Side-chain replacements in a nanobody against an Acinetobacter baumannii integrase

The target is a site-specific integrase from Acinetobacter baumannii, possibly a single domain of it.

Target sequence: MLDREILLKKWLDEYLLANKSNETIYTLKNSLNLFFEYTNLALEEIEASDIRTFIAYRAQNGVGVSPLKKNISAIRTFFHYLTKEKLI

Starting nanobody: QWQLVESGGGLVQAGGSLRLSCTASGFTISKNALGWYRQTAGNEREWVAAINPNGNALYADSVKGRFTISRDNAKNTVYLQMNSLKPEDTAVYYCAASRKGRPGPEAPWDYWGQGTPVTVSS

Predicted structure:
């Protein structure tokens, strides 16, 4: 099982090294923490449908379109990074 | 050896409430997504609600705000509290569980109960 907290930190460190703002890094971190609180699925088992279901859950709890788009973007970017770096 | 058994169905007047229960035996539900479906004669089963292992719930639009799904892992049981019932809620209600922990309509449901009938009279 991959340690999702370690991999999240590794990914966010890439943004720090690229001189991205603290606000950007915080927003990415928050989006992933919300997703990790939602599901205990292993990173290698997560599918696109799991992200859609998470977003549906947040929408039903009153989260608006703009924060949902940020959530989707952050989560997909994290998984793209993991795939690109062969970490999953 | 595994089993899901629904209970709590029956006849109720429109505007009334029922609480359905579904108890698992032969497996523990703690890592499962759990769901409720319903079926009227001549139709496919319709997804109603689901809850993931972490307690996050999702509802079909037709029941949102009226139905509440909950789980009690210690009792190996999932519940559906049905309030403000309408005649169109009349159906056989089925409990389901997914080994992959996915509560959405796209989830593969691995275990099914035999169903409990609910009739809502006008």

Every structure and binding outcome here comes from prediction, and none has been measured.

Round 1 tries N52I+L58H in the nanobody's CDR2 (numbering is sequential along each chain). In the starting design, our first reference, Asn52 hydrogen-bonds to the backbone of target Tyr38, and Leu58 rests against target Ala56, Tyr57 and Gln60. Computed binding for the pair is far weaker. The variant has no reliable placement on the target, so its contacts cannot be read. An isoleucine side chain cannot make the asparagine's hydrogen bond, but either replacement could be responsible.

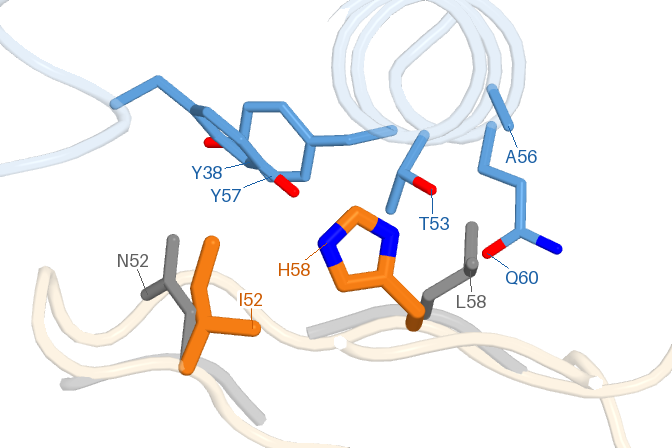
N52I+L58H laid onto the reference pose near target Tyr38, Ala56, Tyr57 and Gln60, with old side chains gray, new ones orange and target residues blue. These views use one predicted model apiece and draw its polar contacts as dashes; a bond that most other predictions lack is treated as absent in the text.

Round 2 is N54D+Y59N, also in CDR2. Asn54 touches target Tyr38 and hydrogen-bonds to target Asn40 and the Glu37 backbone, while binder Tyr59 bonds through its backbone to target Gln60. Against the target, this makes for a much worse predicted binder. No convincing complex emerges. Aspartate lacks the amide's hydrogen-bond donor and brings a negative charge near target Glu37, which is a plausible cause.

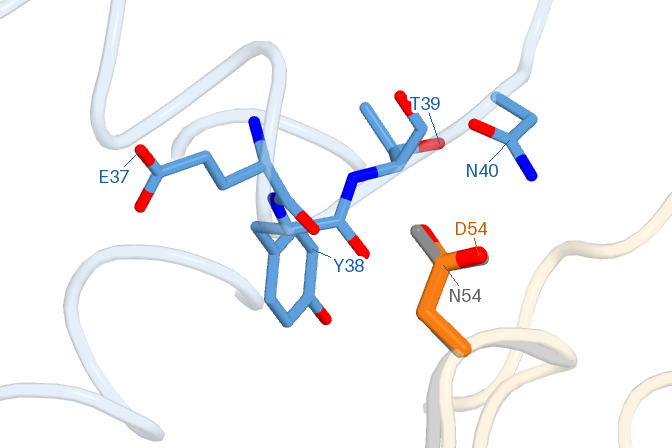
N54D laid onto the reference pose, beside target Glu37, Tyr38, Thr39 and Asn40.

Round 3 moves to CDR3 with R102K+G104K. Arg102 forms salt bridges with target Glu47 and Asp50 and hydrogen-bonds to the Glu45 backbone, while binder Gly104 only grazes target Thr53. The predicted consequence is greatly weakened binding, with no dependable pose. Positive charge alone seems insufficient. Lysine may fail to reach several partners as arginine's broad guanidinium group does, or the loop may need its glycine.

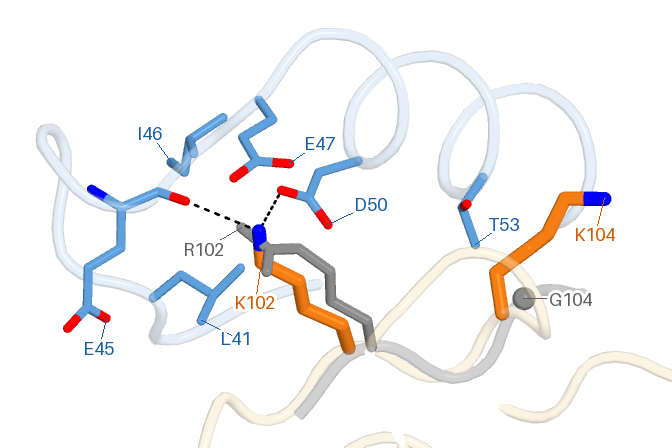
R102K+G104K with target Glu45, Glu47, Asp50 and Thr53.

Round 4 combines N32Y+N56F. Asn32 in CDR1 has no lasting contact with the target, and Asn56 in CDR2 lies against target Tyr38 and Tyr57, hydrogen-bonding to the latter. Binding is computed to be tighter, and this becomes the reference. Phe56 gives up the hydrogen bond but touches both tyrosines and target Glu37. Binder Asn54 trades its packing on target Tyr38 for a bond to that residue's backbone, and binder Arg102 picks up target Leu41. An aromatic ring probably suits the two tyrosines, although binder Tyr32, still without a steady contact, could help indirectly.

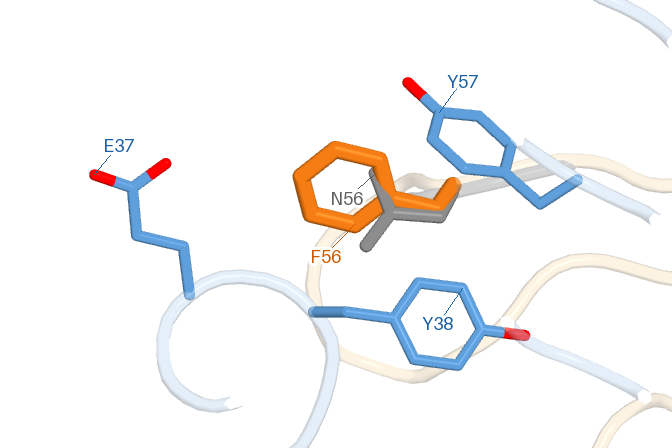
N56F with target Glu37, Tyr38 and Tyr57.

Round 5 is N52M+E106Q. Binder Asn52 bonds to the target's Tyr38 backbone, and Glu106 in CDR3 forms a salt bridge with target Arg52. The pair makes for a far worse binder in the prediction, which cannot settle on a pose. Methionine cannot supply the same hydrogen bond and glutamine has no charge, so either loss may matter.

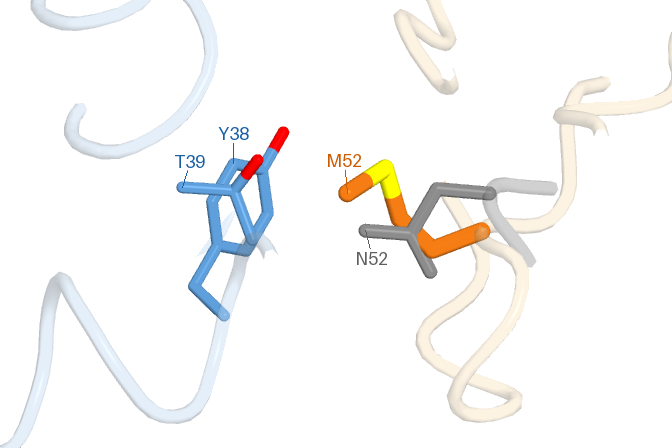
N52M with target Tyr38 and Thr39.

Round 6 makes the single replacement F56L, where the binder's ring meets target Glu37, Tyr38 and Tyr57. The modelled consequence is weakened binding. Leucine still reaches both tyrosines but loses Glu37. This suggests that the size and flat face of phenylalanine offer something beyond plain hydrophobicity.

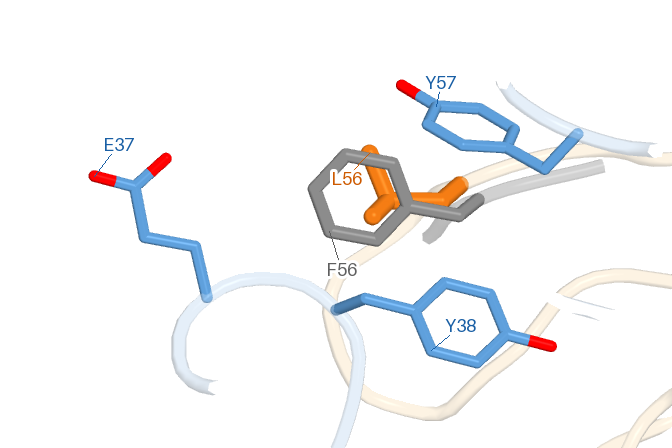
F56L with target Glu37, Tyr38 and Tyr57.

Round 7 tries N54S+R102Y. Binder Asn54 now bonds to target Asn40 and the Glu37 and Tyr38 backbones, and binder Arg102 engages target Leu41, Glu45, Glu47 and Asp50. Much weaker binding is computed, and the placement is uncertain. Serine is shorter than asparagine and tyrosine is uncharged, so two polar networks are probably disturbed at once.

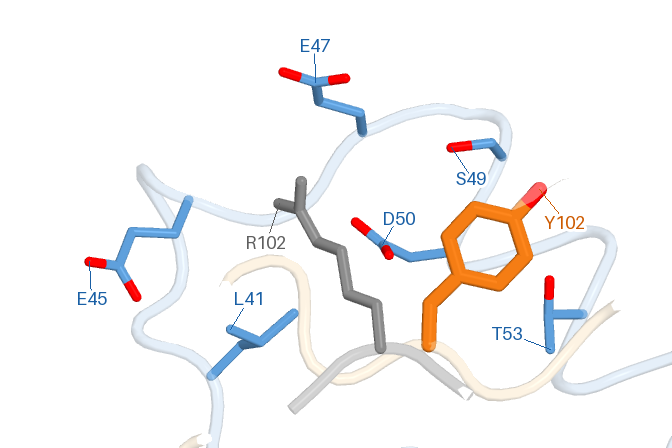
R102Y with target Leu41, Glu45, Glu47 and Asp50.

Round 8 is S98N, at a CDR3 position with no consistent target contact. It makes for a better predicted binder and is carried into the reference. Asn98 has no consistent contact either, so the interface does not explain the gain. An effect on loop shape is only a guess.

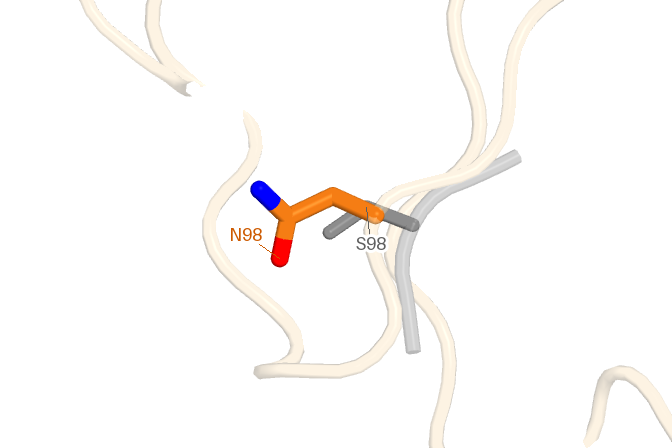
S98N, with no target residue near enough to draw.

Round 9 tries L58Y+Y59S. In the reference, binder Leu58 sits against target Ala56 and Tyr57, and binder Tyr59 makes its backbone bond to target Gln60. The expected consequence is weakened binding. Ser59 keeps that bond, while Tyr58 leaves leucine's partners for target Thr53. The larger ring may fit this spot poorly, though losing the Tyr59 side chain could also cost something.

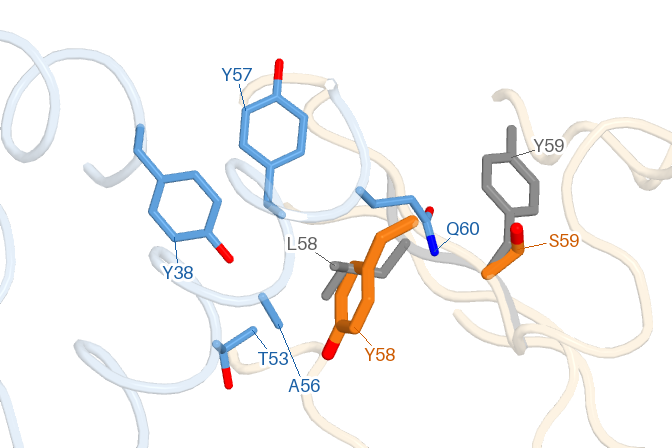
L58Y+Y59S with target Thr53, Ala56, Tyr57 and Gln60.

Round 10 is R102Y+P103L in CDR3. Arg102 bridges target Glu47 and Asp50, and its neighbour Pro103 leans on target Thr53. Computed binding is far weaker. Tyr102 touches target Leu41, Glu47 and Asp50 and hydrogen-bonds to Glu47, while Leu103 reaches target Tyr38 and bonds through its backbone to target Thr53. CDR2 gains some packing too. None of this appears to make up for the missing salt bridges, or perhaps for proline's rigidity.

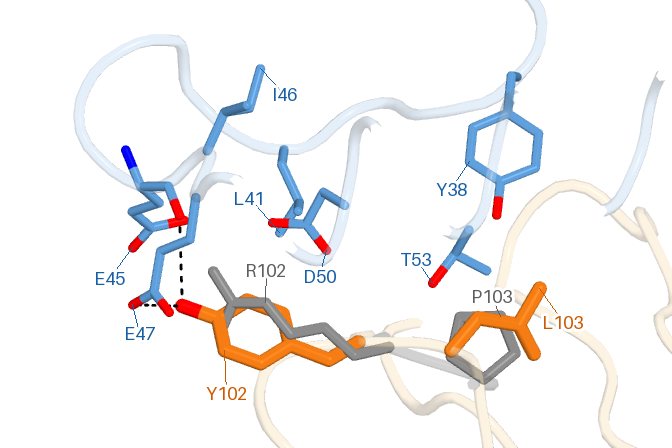
R102Y+P103L with target Tyr38, Leu41, Glu47, Asp50 and Thr53.

Round 11 pairs N54D+F56G. Binder Asn54 hydrogen-bonds to target Glu37, Tyr38 and Asn40, and binder Phe56 covers target Glu37, Tyr38 and Tyr57. Against the target, this makes for a much worse modelled binder, with no trustworthy pose. Removing a donor and the neighbouring ring together likely undermines this part of the interface.

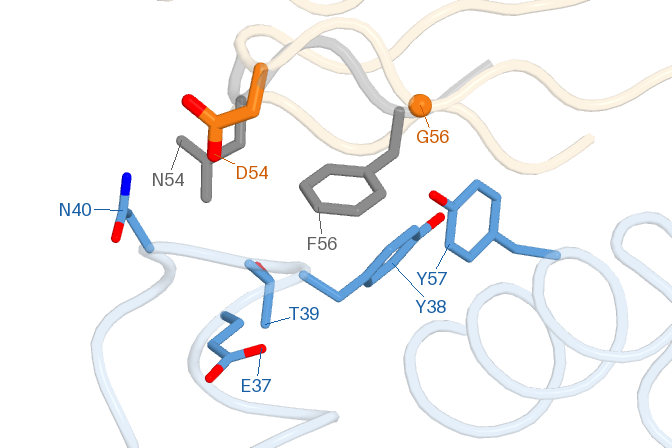
N54D+F56G with target Glu37, Tyr38, Asn40 and Tyr57.

Round 12 is L58V+Y59A, replacing the binder leucine that touches target Ala56 and Tyr57 and the tyrosine whose backbone bonds to target Gln60. The predicted consequence is weakened binding. Val58 keeps both partners and adds target Thr53, and Ala59 keeps the backbone bond, but the binder's framework Lys64 loses contact with target Gln60. The Tyr59 ring may help organize its surroundings, though the pair does not isolate that effect.

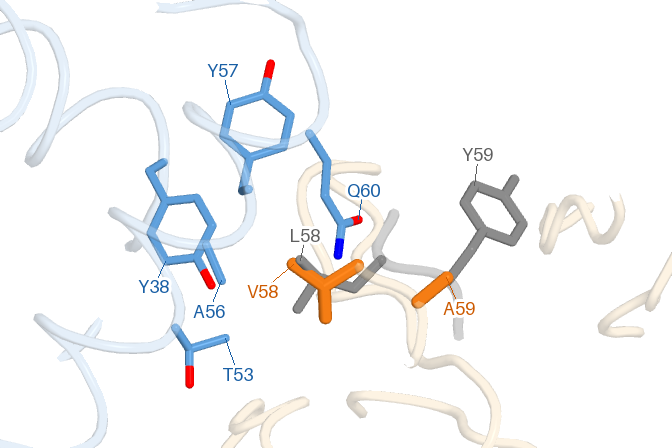
L58V+Y59A with target Thr53, Ala56, Tyr57 and Gln60.

Round 13 puts L58K+Y59T at the same two positions, which face target Ala56, Tyr57 and Gln60. Binding is computed to be far weaker. Yet Lys58 touches all three, Thr59 keeps the backbone bond, and binder Ala50 and Pro103 gain contacts with target Tyr57. The contacts do not account for the drop. One possibility is the cost of partly burying lysine's charge.

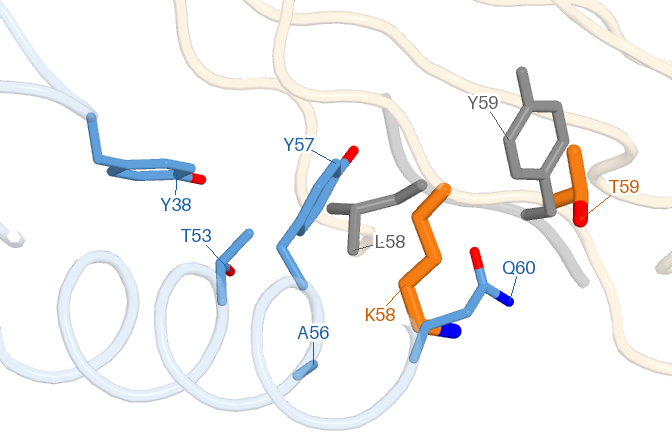
L58K+Y59T with target Ala56, Tyr57 and Gln60.

Round 14 tries Y32S+P103W. Binder Tyr32 has no steady target partner, and Pro103 rests on target Thr53. The pair makes for a worse predicted binder. Ser32 also lacks a partner, while Trp103 spreads over target Tyr38, Thr53 and Tyr57 and adds a backbone bond to Thr53. However, binder Arg102 loses target Leu41 and its salt bridge to Glu47. The bulky indole may gain its packing by displacing the arginine, although Y32S could contribute.

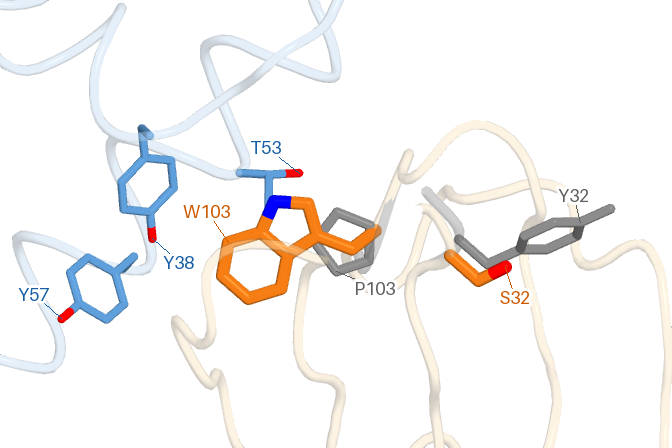
Y32S+P103W with target Tyr38, Thr53 and Tyr57.

Round 15 is N54G+F56G, replacing the binder amide that bonds to target Glu37, Tyr38 and Asn40 and the ring beside target Tyr38 and Tyr57. The modelled consequence is greatly weakened binding. Gly54 holds no steady contact, and Gly56 only brushes target Tyr57. Besides removing those interactions, two glycines probably loosen CDR2.

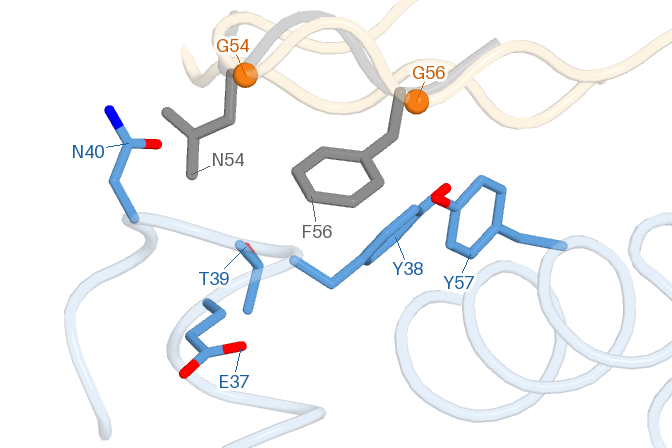
N54G+F56G with target Glu37, Tyr38, Asn40 and Tyr57.

Round 16 makes N54G alone, changing the binder's partner for target Glu37, Tyr38 and Asn40 while Phe56 stays. Computed binding is far weaker, and Gly54 again has no lasting contact. This isolates position 54: losing the asparagine is enough for a large drop, most likely because its hydrogen bonds go with it.

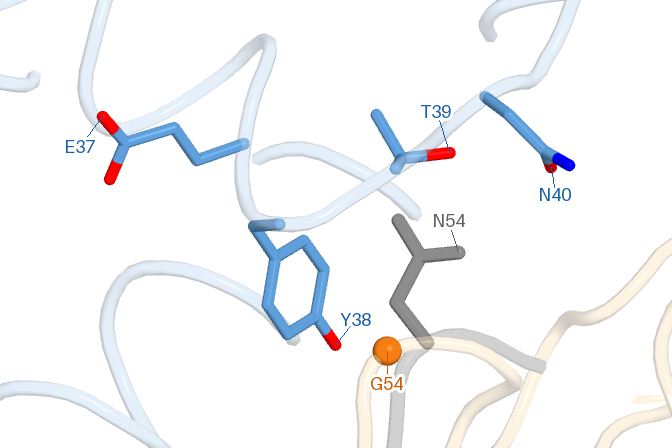
N54G with target Glu37, Tyr38, Thr39 and Asn40.

Round 17 tries R102M+G104K. Binder Arg102 holds target Leu41, Glu45, Glu47 and Asp50, and binder Gly104 skims target Thr53. This makes for a much worse binder in the prediction. Met102 retains only packing against target Leu41 and Asp50. Lys104 bonds to target Ser49 and pairs with Asp50, and binder Lys100 bridges target Glu47 and Asp50, but binder Glu106 loses target Arg52. As in round 3, lysines near the acidic patch seem a poor substitute for one well-placed arginine.

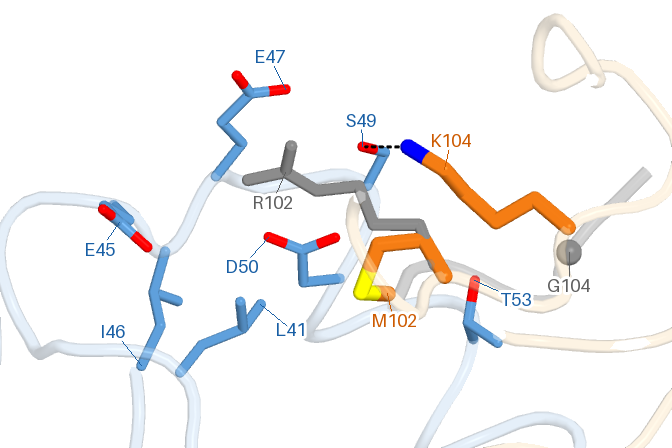
R102M+G104K with target Leu41, Glu47, Ser49 and Asp50.

Round 18 is K31T+A57L. Lys31 in CDR1 has no regular target contact, and Ala57 in CDR2 only grazes target Tyr57 and Gln60. The predicted consequence is strengthened binding, and both replacements enter the reference. Thr31 and Leu57 engage the target no more than their predecessors did. Elsewhere, binder Glu106 gains target Ser49 and binder Leu58 loses target Ala56. These small shifts leave the gain unexplained, and neither replacement can be credited alone.

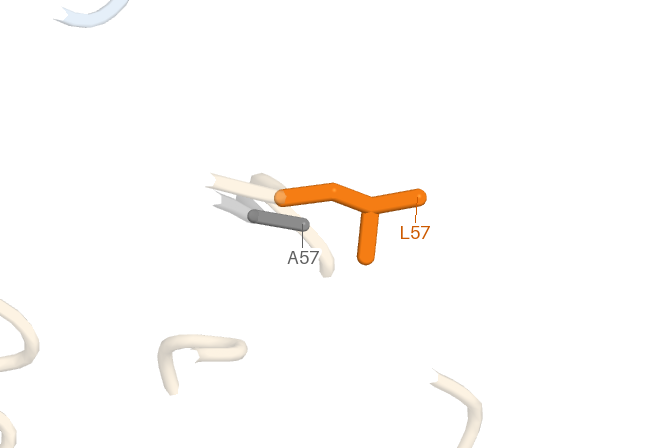
A57L, with no target residue close enough to draw.

The best design overall is this one, K31T+N32Y+N56F+A57L+S98N. It is predicted to bind far better than the start, and its interface is modelled with confidence.

Final nanobody: QWQLVESGGGLVQAGGSLRLSCTASGFTISTYALGWYRQTAGNEREWVAAINPNGFLLYADSVKGRFTISRDNAKNTVYLQMNSLKPEDTAVYYCAANRKGRPGPEAPWDYWGQGTPVTVSS

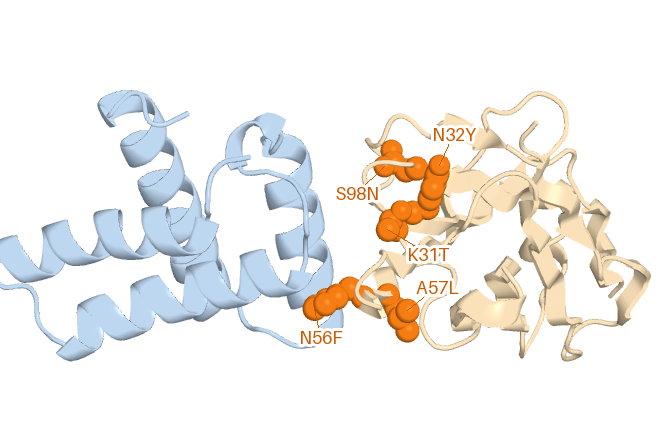
The whole final complex, with the target pale blue, the binder pale orange and side chains that differ from the start as orange spheres.

The predictions favor a binder with two polar anchors and an aromatic contact. In CDR2, they favor asparagine at 54, bonding to target Asn40 and the Glu37 and Tyr38 backbones, and phenylalanine at 56, lying against target Glu37, Tyr38 and Tyr57. Single replacements support both choices. In CDR3, they favor arginine at 102, which spans target Glu47, Asp50 and the Glu45 backbone. Every variant without it fares far worse, though each also carries a second replacement.

Paired replacements also argue for keeping binder Asn52 on the target's Tyr38 backbone, the negative charge of binder Glu106 opposite target Arg52, and binder Leu58 and Tyr59 beside target Tyr57 and Gln60. Binder Thr31, Tyr32, Leu57 and Asn98 belong to the favored design, but any help they give is probably indirect.

The predictions disfavor glycine or aspartate at binder position 54, a smaller side chain at 56, and the variants that put larger residues in place of Pro103 or Gly104. Several variants gain contacts and still lose predicted affinity, so extra packing or charge looks like a poor trade when it disturbs the existing hydrogen bonds and salt bridges.